Target: DUF7480 domain-containing protein from Franconibacter, numbered along the chain shown: MKGEKVCFFVANPKNYQPVFIAINPRETPMKERFFFSDKALLKVTDGQLCVPPSFYKFENGRQYIADYVLSPNGLDGGDKFTNRSVTVGFEIANGRAYFIKLNNDEY
Starting nanobody, numbered sequentially rather than by an antibody scheme: QVQLVESGGGLVQAGDSLRLSCAASGLTSSIGAMGWFRQAPGREREFVASIASSGRTLYGTDSVKGRFAISRDNAKNTMYLQMNSLKPEDTAVYYCAAASSSGYAYYYSYWGQGTQVTVSS

The two are predicted to dock like this:
């Protein structure tokens, strides 16, 4: 997959930014599921968290699970201690990402 | 309403182990995930590890992977963090947090008071 990026919608993005991102093929064994890139963390921009090819190379016809943890960034005390974690399944087909429903034990 | 109480913190030397516990009470059937976060003085709060009601685990930075193990005893509504091979960099207040399920997202709305872990060199 060339030049494509995969973007996730972030509800109520405010000042939240990721403090953890993991992306694994869906069938990755539990012992190997956690994988953390040494590259700079991605940013939420315009309500989206996008994964460029330089961060992770997706393969057509493959299913993935992304896990990310968001933390508030700034002095607004309203949601200061309300971290979010998100688990999203998706499949890459024809150079595009498509949301998929995961089994209950995959969340 | 969910209440969380941490225990197990303390002062140890580098290389030692500690086990943190987080007991949940109240409307615990609504909890979809529990997690550990930590904060050292003057630093942003960091994600350490989480465990979903399904048993699925996530671990923070490479520095904690392989040294820390999270587990959950559903019968006791208690989450544990086993911390091995502790380093001075692990010194922080460790917070237990819990989130209600909302499908694809967990919003950590419930927090414990924190337990201090201090690792001397």

No measured affinities support the outcomes given here; structures and outcomes alike are computed.

What happens when the first mutant carries p.Tyr59Trp, a replacement in CDR2 of the starting nanobody, which serves as the first parent sequence?

Prediction: the replacement is strongly deleterious, so the parent sequence stays as it is. In the parent, the binder's Tyr59 only grazes the target's Phe20. The mutant yields no reliable model of the bound state, so its new contacts are unknown. Tryptophan is bulkier than tyrosine, and the extra size may be hard to fit here, though so light an original contact does not explain so large a loss.

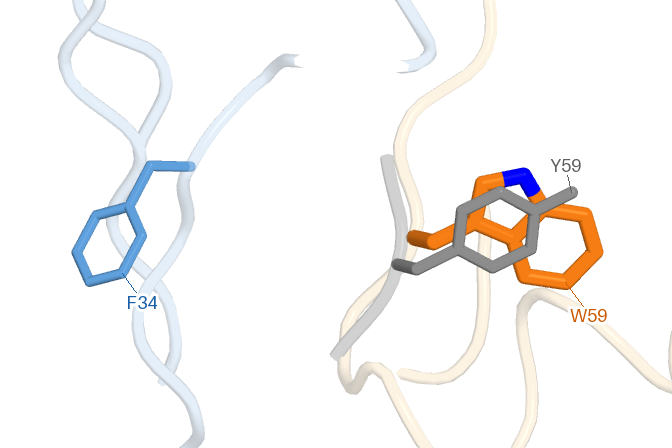
Close-up of p.Tyr59Trp near the target's Phe34, with the old side chain in gray, the new one in orange and the target residue in blue. Throughout, dashed lines are the polar contacts of just the one model drawn; the text follows the consensus of the predictions, so the two can differ.

How does the parent sequence respond to three replacements at once, p.Ser54Arg and p.Arg56Lys in CDR2 and p.Tyr108Met in CDR3?

Prediction: this mutant is expected to destabilize the complex severely, and none of its replacements is kept. In the parent, Ser54 sits against the target's Asp105 and its side chain hydrogen-bonds to the backbone of the target's Tyr107. Arg56 forms a salt bridge with Asp67, despite lying near the like-charged Arg33, and also reaches Glu106. Tyr108 pairs backbone to backbone with Asn83 and rests on Asn83 and Ser85. No trustworthy pose shows what replaces these contacts. Losing the aromatic ring at 108 may contribute, but the blame cannot be divided among the three.

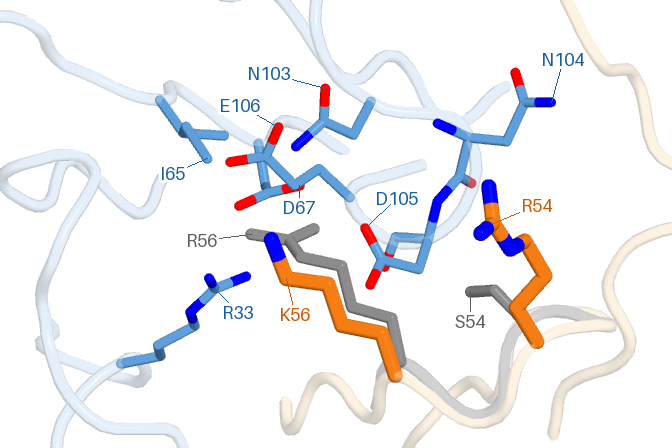
p.Ser54Arg and p.Arg56Lys laid onto the earlier design's pose, with target residues including Arg33, Asp67, Asp105 and Glu106.

Does the parent sequence tolerate p.Tyr59Phe in CDR2 together with p.Tyr107Arg in CDR3?

Prediction: no; the pair is strongly deleterious, and the parent sequence is unchanged. The binder's Tyr107 packs against the target's Arg84, while Tyr59 makes only a faint contact with Phe20. The mutant's interface cannot be modelled with confidence. A plausible reason is that an arginine at 107 puts positive charge beside the target's own arginine. The phenylalanine changes less, removing just a hydroxyl, but the mutant does not test it separately.

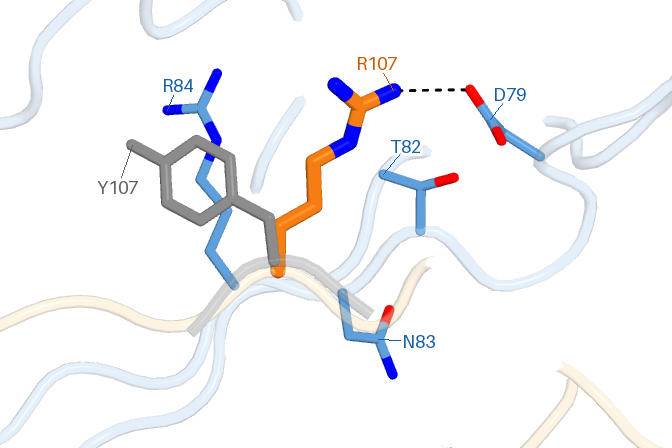
Close-up of p.Tyr107Arg with the target's Asp79, Thr82, Asn83 and Arg84.

What is the effect of p.Tyr106Val, a single replacement in CDR3?

Prediction: it is deleterious, by a plain margin rather than an extreme one, and the parent sequence keeps Tyr106. That residue pairs backbone to backbone with the target's Ser85. Valine also has a backbone capable of such pairing, so the loss may come from giving up the larger, aromatic side chain. The parent's listed contacts show no role for that side chain, however, and the mutant's own pose is too uncertain to settle the matter.

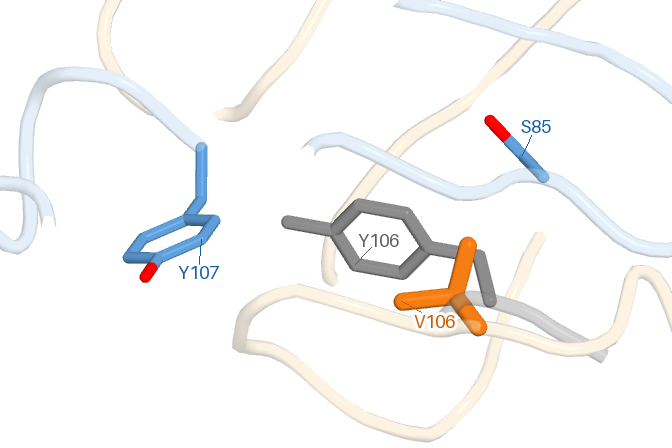
Close-up of p.Tyr106Val with the target's Ser85 and Tyr107.

What if p.Ala52Trp in CDR2 is joined by p.Tyr108Phe in CDR3?

Prediction: the complex is strongly destabilized, and the parent sequence stands. Ala52 is a small residue that just brushes the target's Tyr107, whereas Tyr108 pairs with Asn83 through the backbone and packs on Asn83 and Ser85. No dependable pose emerges for the mutant. Swapping alanine for tryptophan adds a great deal of bulk, which probably crowds the interface. Phenylalanine keeps the ring at 108 and loses only the hydroxyl, but its share of the effect is not isolated.

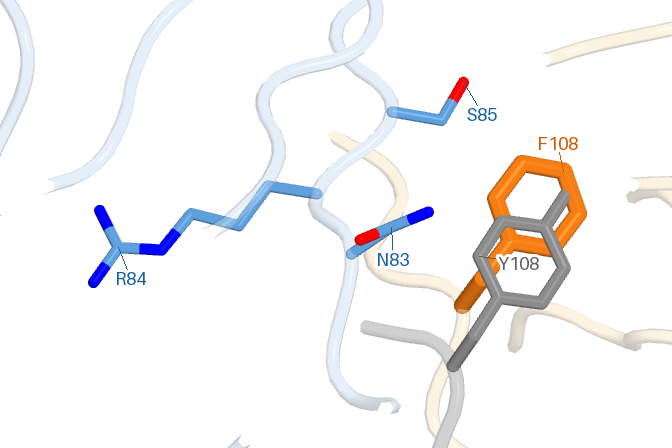
Close-up of p.Tyr108Phe with the target's Asn83, Arg84 and Ser85.

How does a mutant fare with p.Leu58Asp and p.Tyr59Arg in CDR2 and p.Tyr108Phe in CDR3?

Prediction: it is strongly deleterious, and all three replacements are dropped. Leu58 packs on the target's Phe20 and Asp67, next to the light contact between Tyr59 and Phe20. Tyr108 again supplies the pairing with Asn83. The modelled complex is too uncertain to read new contacts from. Aspartate would place a negative charge near Asp67 and remove a greasy side chain from Phe20, a likely source of trouble, though the other two replacements may add to it.

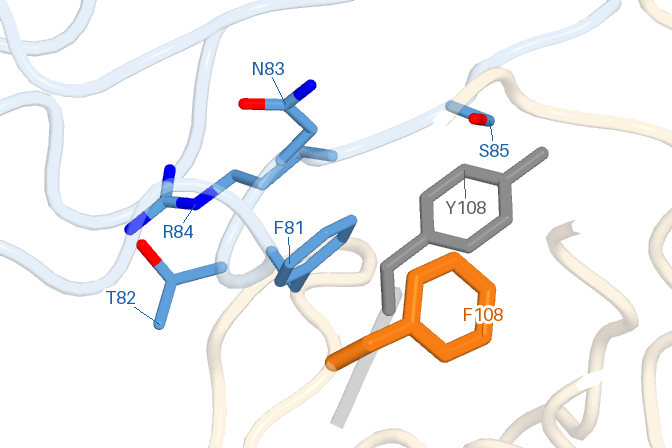
Close-up of p.Tyr108Phe with the target's Phe81, Thr82, Asn83, Arg84 and Ser85.

What does p.Ser54Gly do on its own in CDR2?

Prediction: the replacement is beneficial, and Gly54 joins the parent sequence. Ser54 gives up its packing on the target's Asp105 and its side-chain hydrogen bond to the backbone of Tyr107; Gly54 only skims Asn104, Asp105 and Tyr107. Nearby, the binder's Arg56 gains packing on Ile65 but loses its hydrogen bond to the backbone of Glu106. On balance these contacts do not explain the gain. Glycine's small size and flexibility may let the loop settle more comfortably.

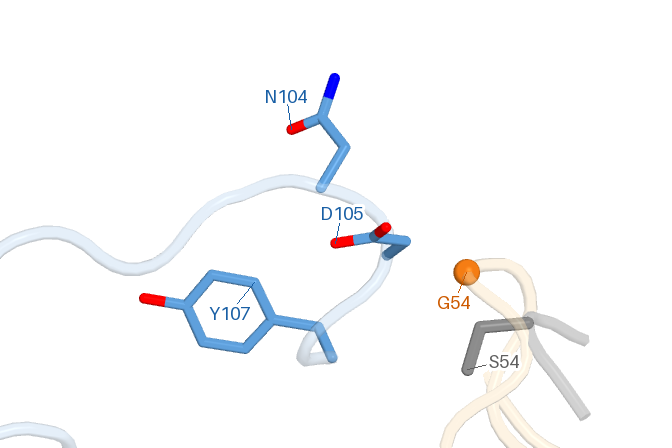
Close-up of p.Ser54Gly with the target's Asn104, Asp105 and Tyr107.

Can the new parent sequence accept p.Arg56Trp in CDR2 alongside p.Tyr108Leu in CDR3?

Prediction: the mutant is strongly deleterious, so the parent sequence keeps both original residues. Arg56 forms a salt bridge with the target's Asp67 and packs on Ile65 and Tyr107. Tyr108 pairs with Asn83 through the backbone and packs on it. The mutant's placement on the target is unclear. Tryptophan offers size and aromaticity but no positive charge for Asp67, which likely matters; the leucine at 108 also loses an aromatic ring, and the two effects cannot be separated.

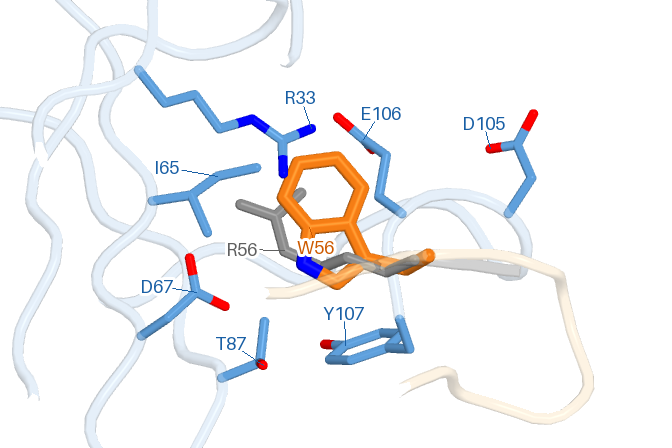
p.Arg56Trp laid onto the earlier design's pose, with target residues including Arg33, Ile65, Asp67, Glu106 and Tyr107.

What follows from p.Arg56Lys in CDR2 combined with p.Tyr104Gly in CDR3?

Prediction: the pair is beneficial, and the parent sequence now carries Gly54, Lys56 and Gly104. Lys56 preserves the salt bridge with the target's Asp67, packs on Arg33 despite the like charge, and hydrogen-bonds to the backbone of Glu106. Gly104 gives up the tyrosine's packing on Phe99 but pairs backbone to backbone with Thr87. The side chain of the binder's Tyr106 also gains a hydrogen bond to the backbone of the target's Tyr107. Keeping a positive charge at 56 probably helps preserve the interface, but the gain belongs to the pair.

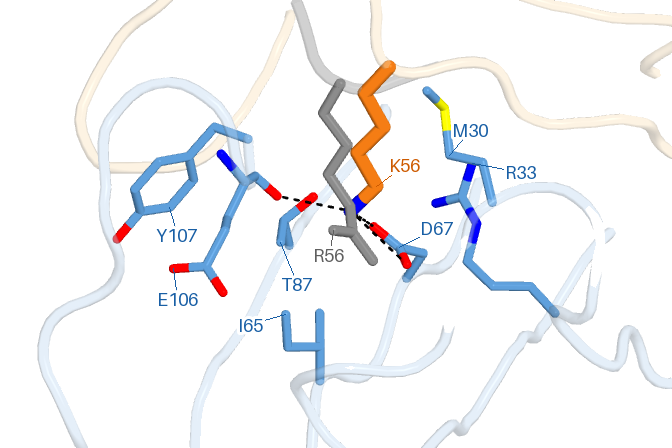
Close-up of p.Arg56Lys with target residues including Met30, Arg33, Asp67, Glu106 and Tyr107.

How does this parent sequence respond to p.Leu58Lys in CDR2 and p.Tyr108Ser in CDR3?

Prediction: the two replacements strongly destabilize the complex, and neither is carried forward. Leu58 packs on the target's Phe20 and Asp67, and Tyr108 both pairs with and packs on Asn83. The mutant has no settled pose to compare. Lysine could in principle attract Asp67, but it exchanges a compact greasy side chain for a long charged one beside Phe20. Serine also removes most of the bulk at 108, so responsibility remains shared.

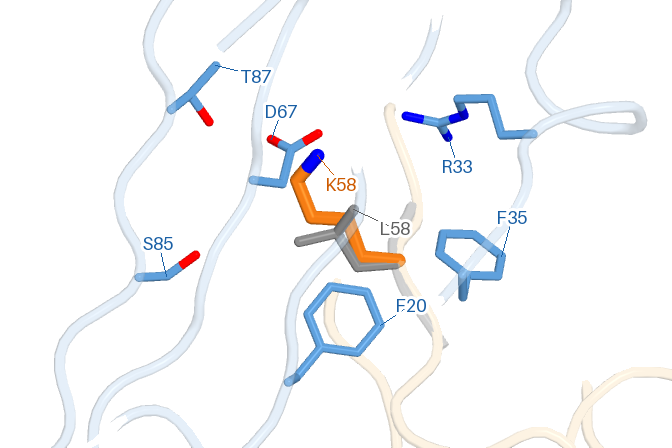
p.Leu58Lys laid onto the earlier design's pose, with target residues including Phe20, Arg33, Phe35 and Asp67.

Is p.Ala52Lys, a lone replacement in CDR2, an improvement?

Prediction: it is strongly deleterious, and Ala52 remains in the parent sequence. Here the modelled contacts look attractive: Lys52 forms a salt bridge with the target's Asp67, hydrogen-bonds to Thr87 and packs on Tyr107, where alanine barely makes contact. The one listed loss is the hydrogen bond from the binder's Tyr106 to the backbone of the target's Tyr107. These contacts do not account for so poor an outcome. Forcing a long side chain into a place held by a small one may carry a cost they do not show.

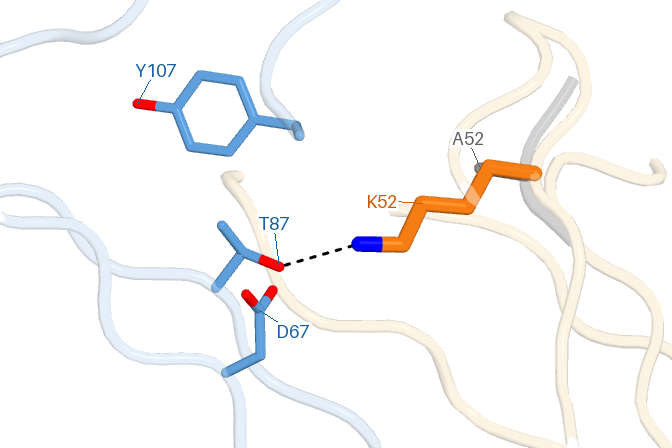
Close-up of p.Ala52Lys with the target's Asp67, Thr87 and Tyr107.

What if p.Lys56Val in CDR2 is paired with p.Gly104Leu in CDR3?

Prediction: the mutant is strongly deleterious, and the parent sequence does not change. Lys56 holds the salt bridge with the target's Asp67 and a hydrogen bond to the backbone of Glu106, while Gly104 pairs with Thr87 through the backbone. What becomes of these contacts is not clear from the model. Valine has no charge with which to answer Asp67, a probable weakness. Leucine adds bulk at 104, and its contribution cannot be told apart.

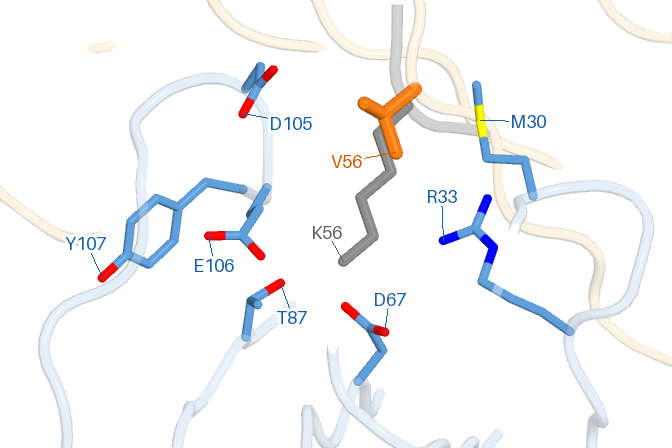
p.Lys56Val laid onto the earlier design's pose, with target residues including Met30, Arg33, Asp67, Glu106 and Tyr107.

How does the parent sequence take p.Gly54Ser and p.Thr57Met in CDR2 with p.Ala105Arg in CDR3?

Prediction: together they are strongly deleterious, and all three are set aside. Ser54 regains packing on the target's Asp105 and a hydrogen bond to the backbone of Tyr107. Arg105 hydrogen-bonds to the backbone of Phe9 and packs on Val86, where alanine only brushes the surface. Against this, Met57 lightly touches Met30 but lacks the backbone hydrogen bond that Thr57 makes to Arg33, and the binder's Tyr106 loses its bond to the backbone of the target's Tyr107. Those losses may outweigh the gains, but no single replacement can be blamed.

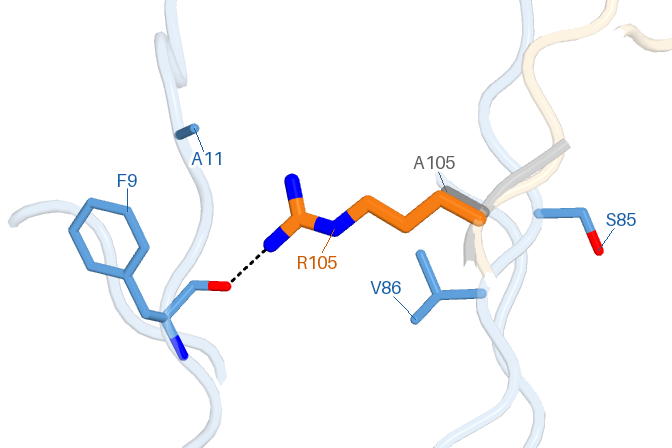
Close-up of p.Ala105Arg with the target's Phe9, Ala11, Ser85 and Val86.

What does p.Tyr107Gln change in CDR3?

Prediction: the replacement is essentially neutral, and without a gain the parent sequence keeps Tyr107. The tyrosine packs on the target's Arg84, whereas Gln107 makes only slight contact with Asn83. The neighboring Tyr106 of the binder also loses its packing on the target's Tyr107. That such losses cost so little suggests the ring at 107 is not essential, and that an uncharged polar side chain is acceptable there.

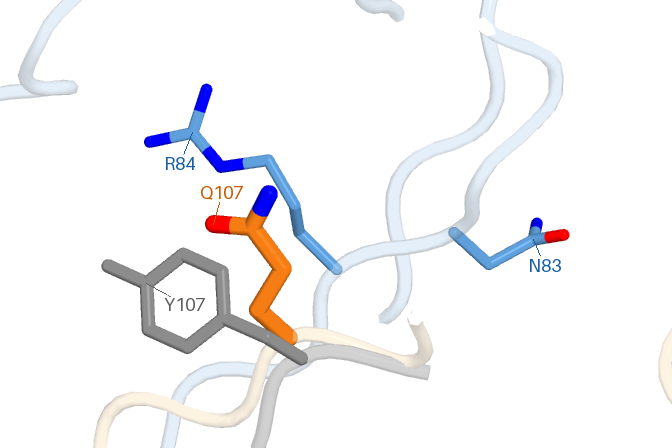
Close-up of p.Tyr107Gln with the target's Asn83 and Arg84.

Can p.Leu58Phe, another greasy side chain in CDR2, take the place of leucine?

Prediction: no; this single replacement is strongly deleterious, and Leu58 stays in the parent sequence. Leu58 packs on the target's Phe20 and Asp67, but the mutant gives no firm picture of how phenylalanine would sit. Since both side chains are hydrophobic, greasiness alone is evidently not enough. The larger, rigid ring probably fits less well.

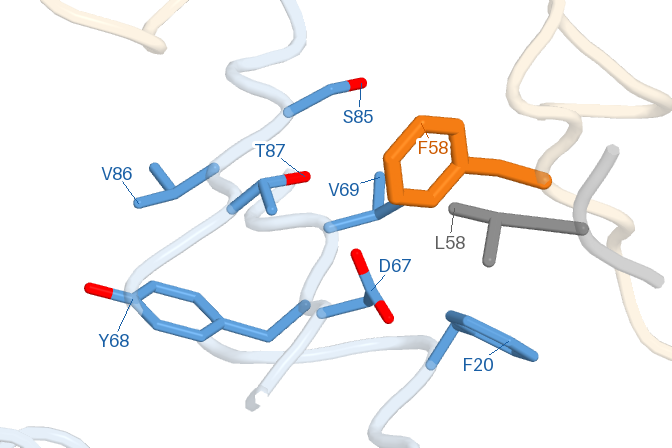
Close-up of p.Leu58Phe with target residues including Phe20, Asp67, Val69 and Thr87.

What becomes of the complex with p.Lys56Glu in CDR2 and p.Tyr107Thr in CDR3?

Prediction: it is strongly destabilized, and the parent sequence retains Lys56 and Tyr107. Lys56 forms a salt bridge with the target's Asp67 and hydrogen-bonds to the backbone of Glu106; Tyr107 packs on Arg84. The mutant's binding arrangement cannot be resolved. Glutamate reverses the charge at 56 and would be expected to repel Asp67. Threonine also gives up the ring at 107, so the pair does not prove which replacement does the harm.

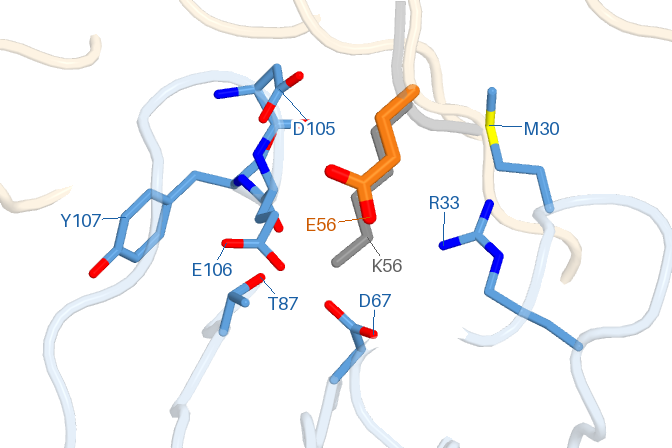
p.Lys56Glu laid onto the earlier design's pose, with target residues including Arg33, Asp67, Asp105 and Glu106.

What happens with p.Lys56Arg and p.Thr57Met in CDR2 and p.Ala105Arg in CDR3?

Prediction: the trio is beneficial, and the parent sequence now holds Gly54, Arg56, Met57, Gly104 and Arg105. Arg56 keeps the salt bridge with the target's Asp67, packs on Arg33, Ile65, Glu106 and Tyr107, and pairs with Tyr107 through the backbone. Met57 packs on Met30 while its backbone still hydrogen-bonds to Arg33. Gly54 and Gly55 gain backbone pairing with the target's Tyr107, and Tyr59 now packs on Met30. Arg105 makes only light contacts, and the binder's Tyr106 loses its contacts with the target's Tyr107. The broader CDR2 contact plausibly drives the gain, though credit stays with the group.

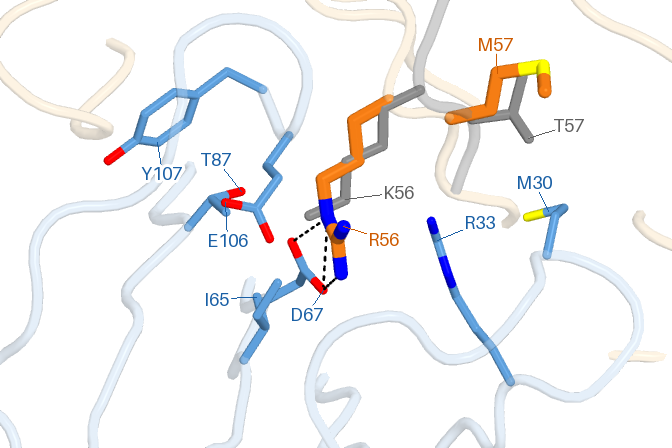
Close-up of p.Lys56Arg and p.Thr57Met with target residues including Met30, Arg33, Asp67, Glu106 and Tyr107.

Does the updated parent sequence accept p.Gly55Asp and p.Arg56Tyr, neighbors in CDR2?

Prediction: the pair is strongly deleterious, and the parent sequence is retained. Gly55 pairs with the target's Tyr107 through the backbone, as does Arg56, which also forms the salt bridge with Asp67. The model gives no confident view of the mutant's contacts. Tyrosine removes the positive charge that meets Asp67, and aspartate adds a negative one in the same stretch, so unfavorable charge is a likely cause, shared between the two.

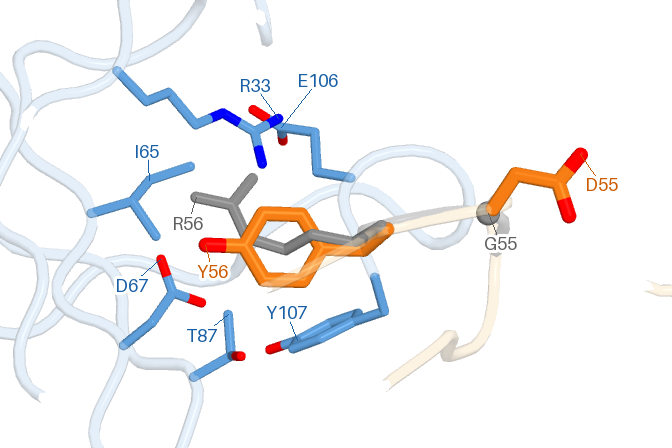
p.Gly55Asp and p.Arg56Tyr laid onto the earlier design's pose, with target residues including Arg33, Asp67, Glu106 and Tyr107.

Which sequence is the overall best? It is the last parent sequence, which differs from the start by p.Ser54Gly, p.Thr57Met, p.Tyr104Gly and p.Ala105Arg, with Arg56 back in place. It is predicted to be far better than the start, with a confidently modelled interface: QVQLVESGGGLVQAGDSLRLSCAASGLTSSIGAMGWFRQAPGREREFVASIASGGRMLYGTDSVKGRFAISRDNAKNTMYLQMNSLKPEDTAVYYCAAASSSGGRYYYSYWGQGTQVTVSS

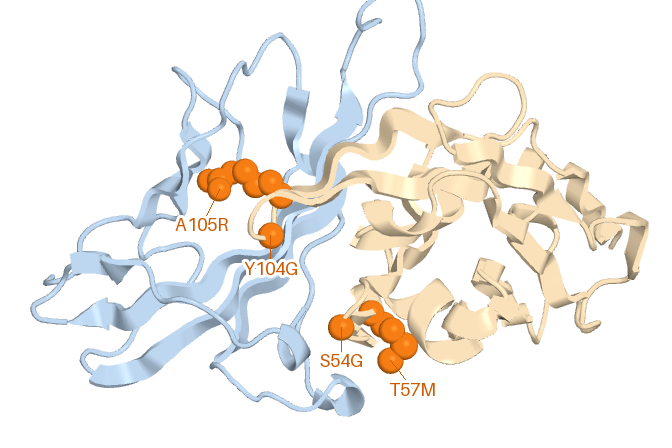
The whole final complex, with the target in pale blue, the binder in pale orange and the side chains that differ from the start as orange spheres.

What, then, does this target want from a binder?

Prediction: the models favor a positive side chain at binder position 56, facing the target's Asp67. Arginine and lysine both appear in improved designs, while tryptophan, valine, glutamate and tyrosine appear only in poor ones, always with a second replacement. At 58, leucine against Phe20 is favored; phenylalanine fails alone, and aspartate and lysine fail in combinations. Glycine suits 54, and glycine at 55 supports backbone pairing with the target's Tyr107, though its one replacement is not tested alone. Methionine at 57 can meet Met30, but its benefit is seen only in company.

In CDR3, Tyr106 is worth keeping, and so, more tentatively, is Tyr108, whose replacements all fail alongside others. Glycine at 104 belongs to a beneficial pair. Position 107 is more forgiving, since glutamine is neutral there. Around these loops, framework residues Arg45, Phe47 and Trp111 also touch the target but are never varied.

The predictions advise against large or long side chains at 52, tryptophan at 59, and loss or reversal of the charge at 56. They also caution that extra contacts do not guarantee a better design, as Lys52 shows.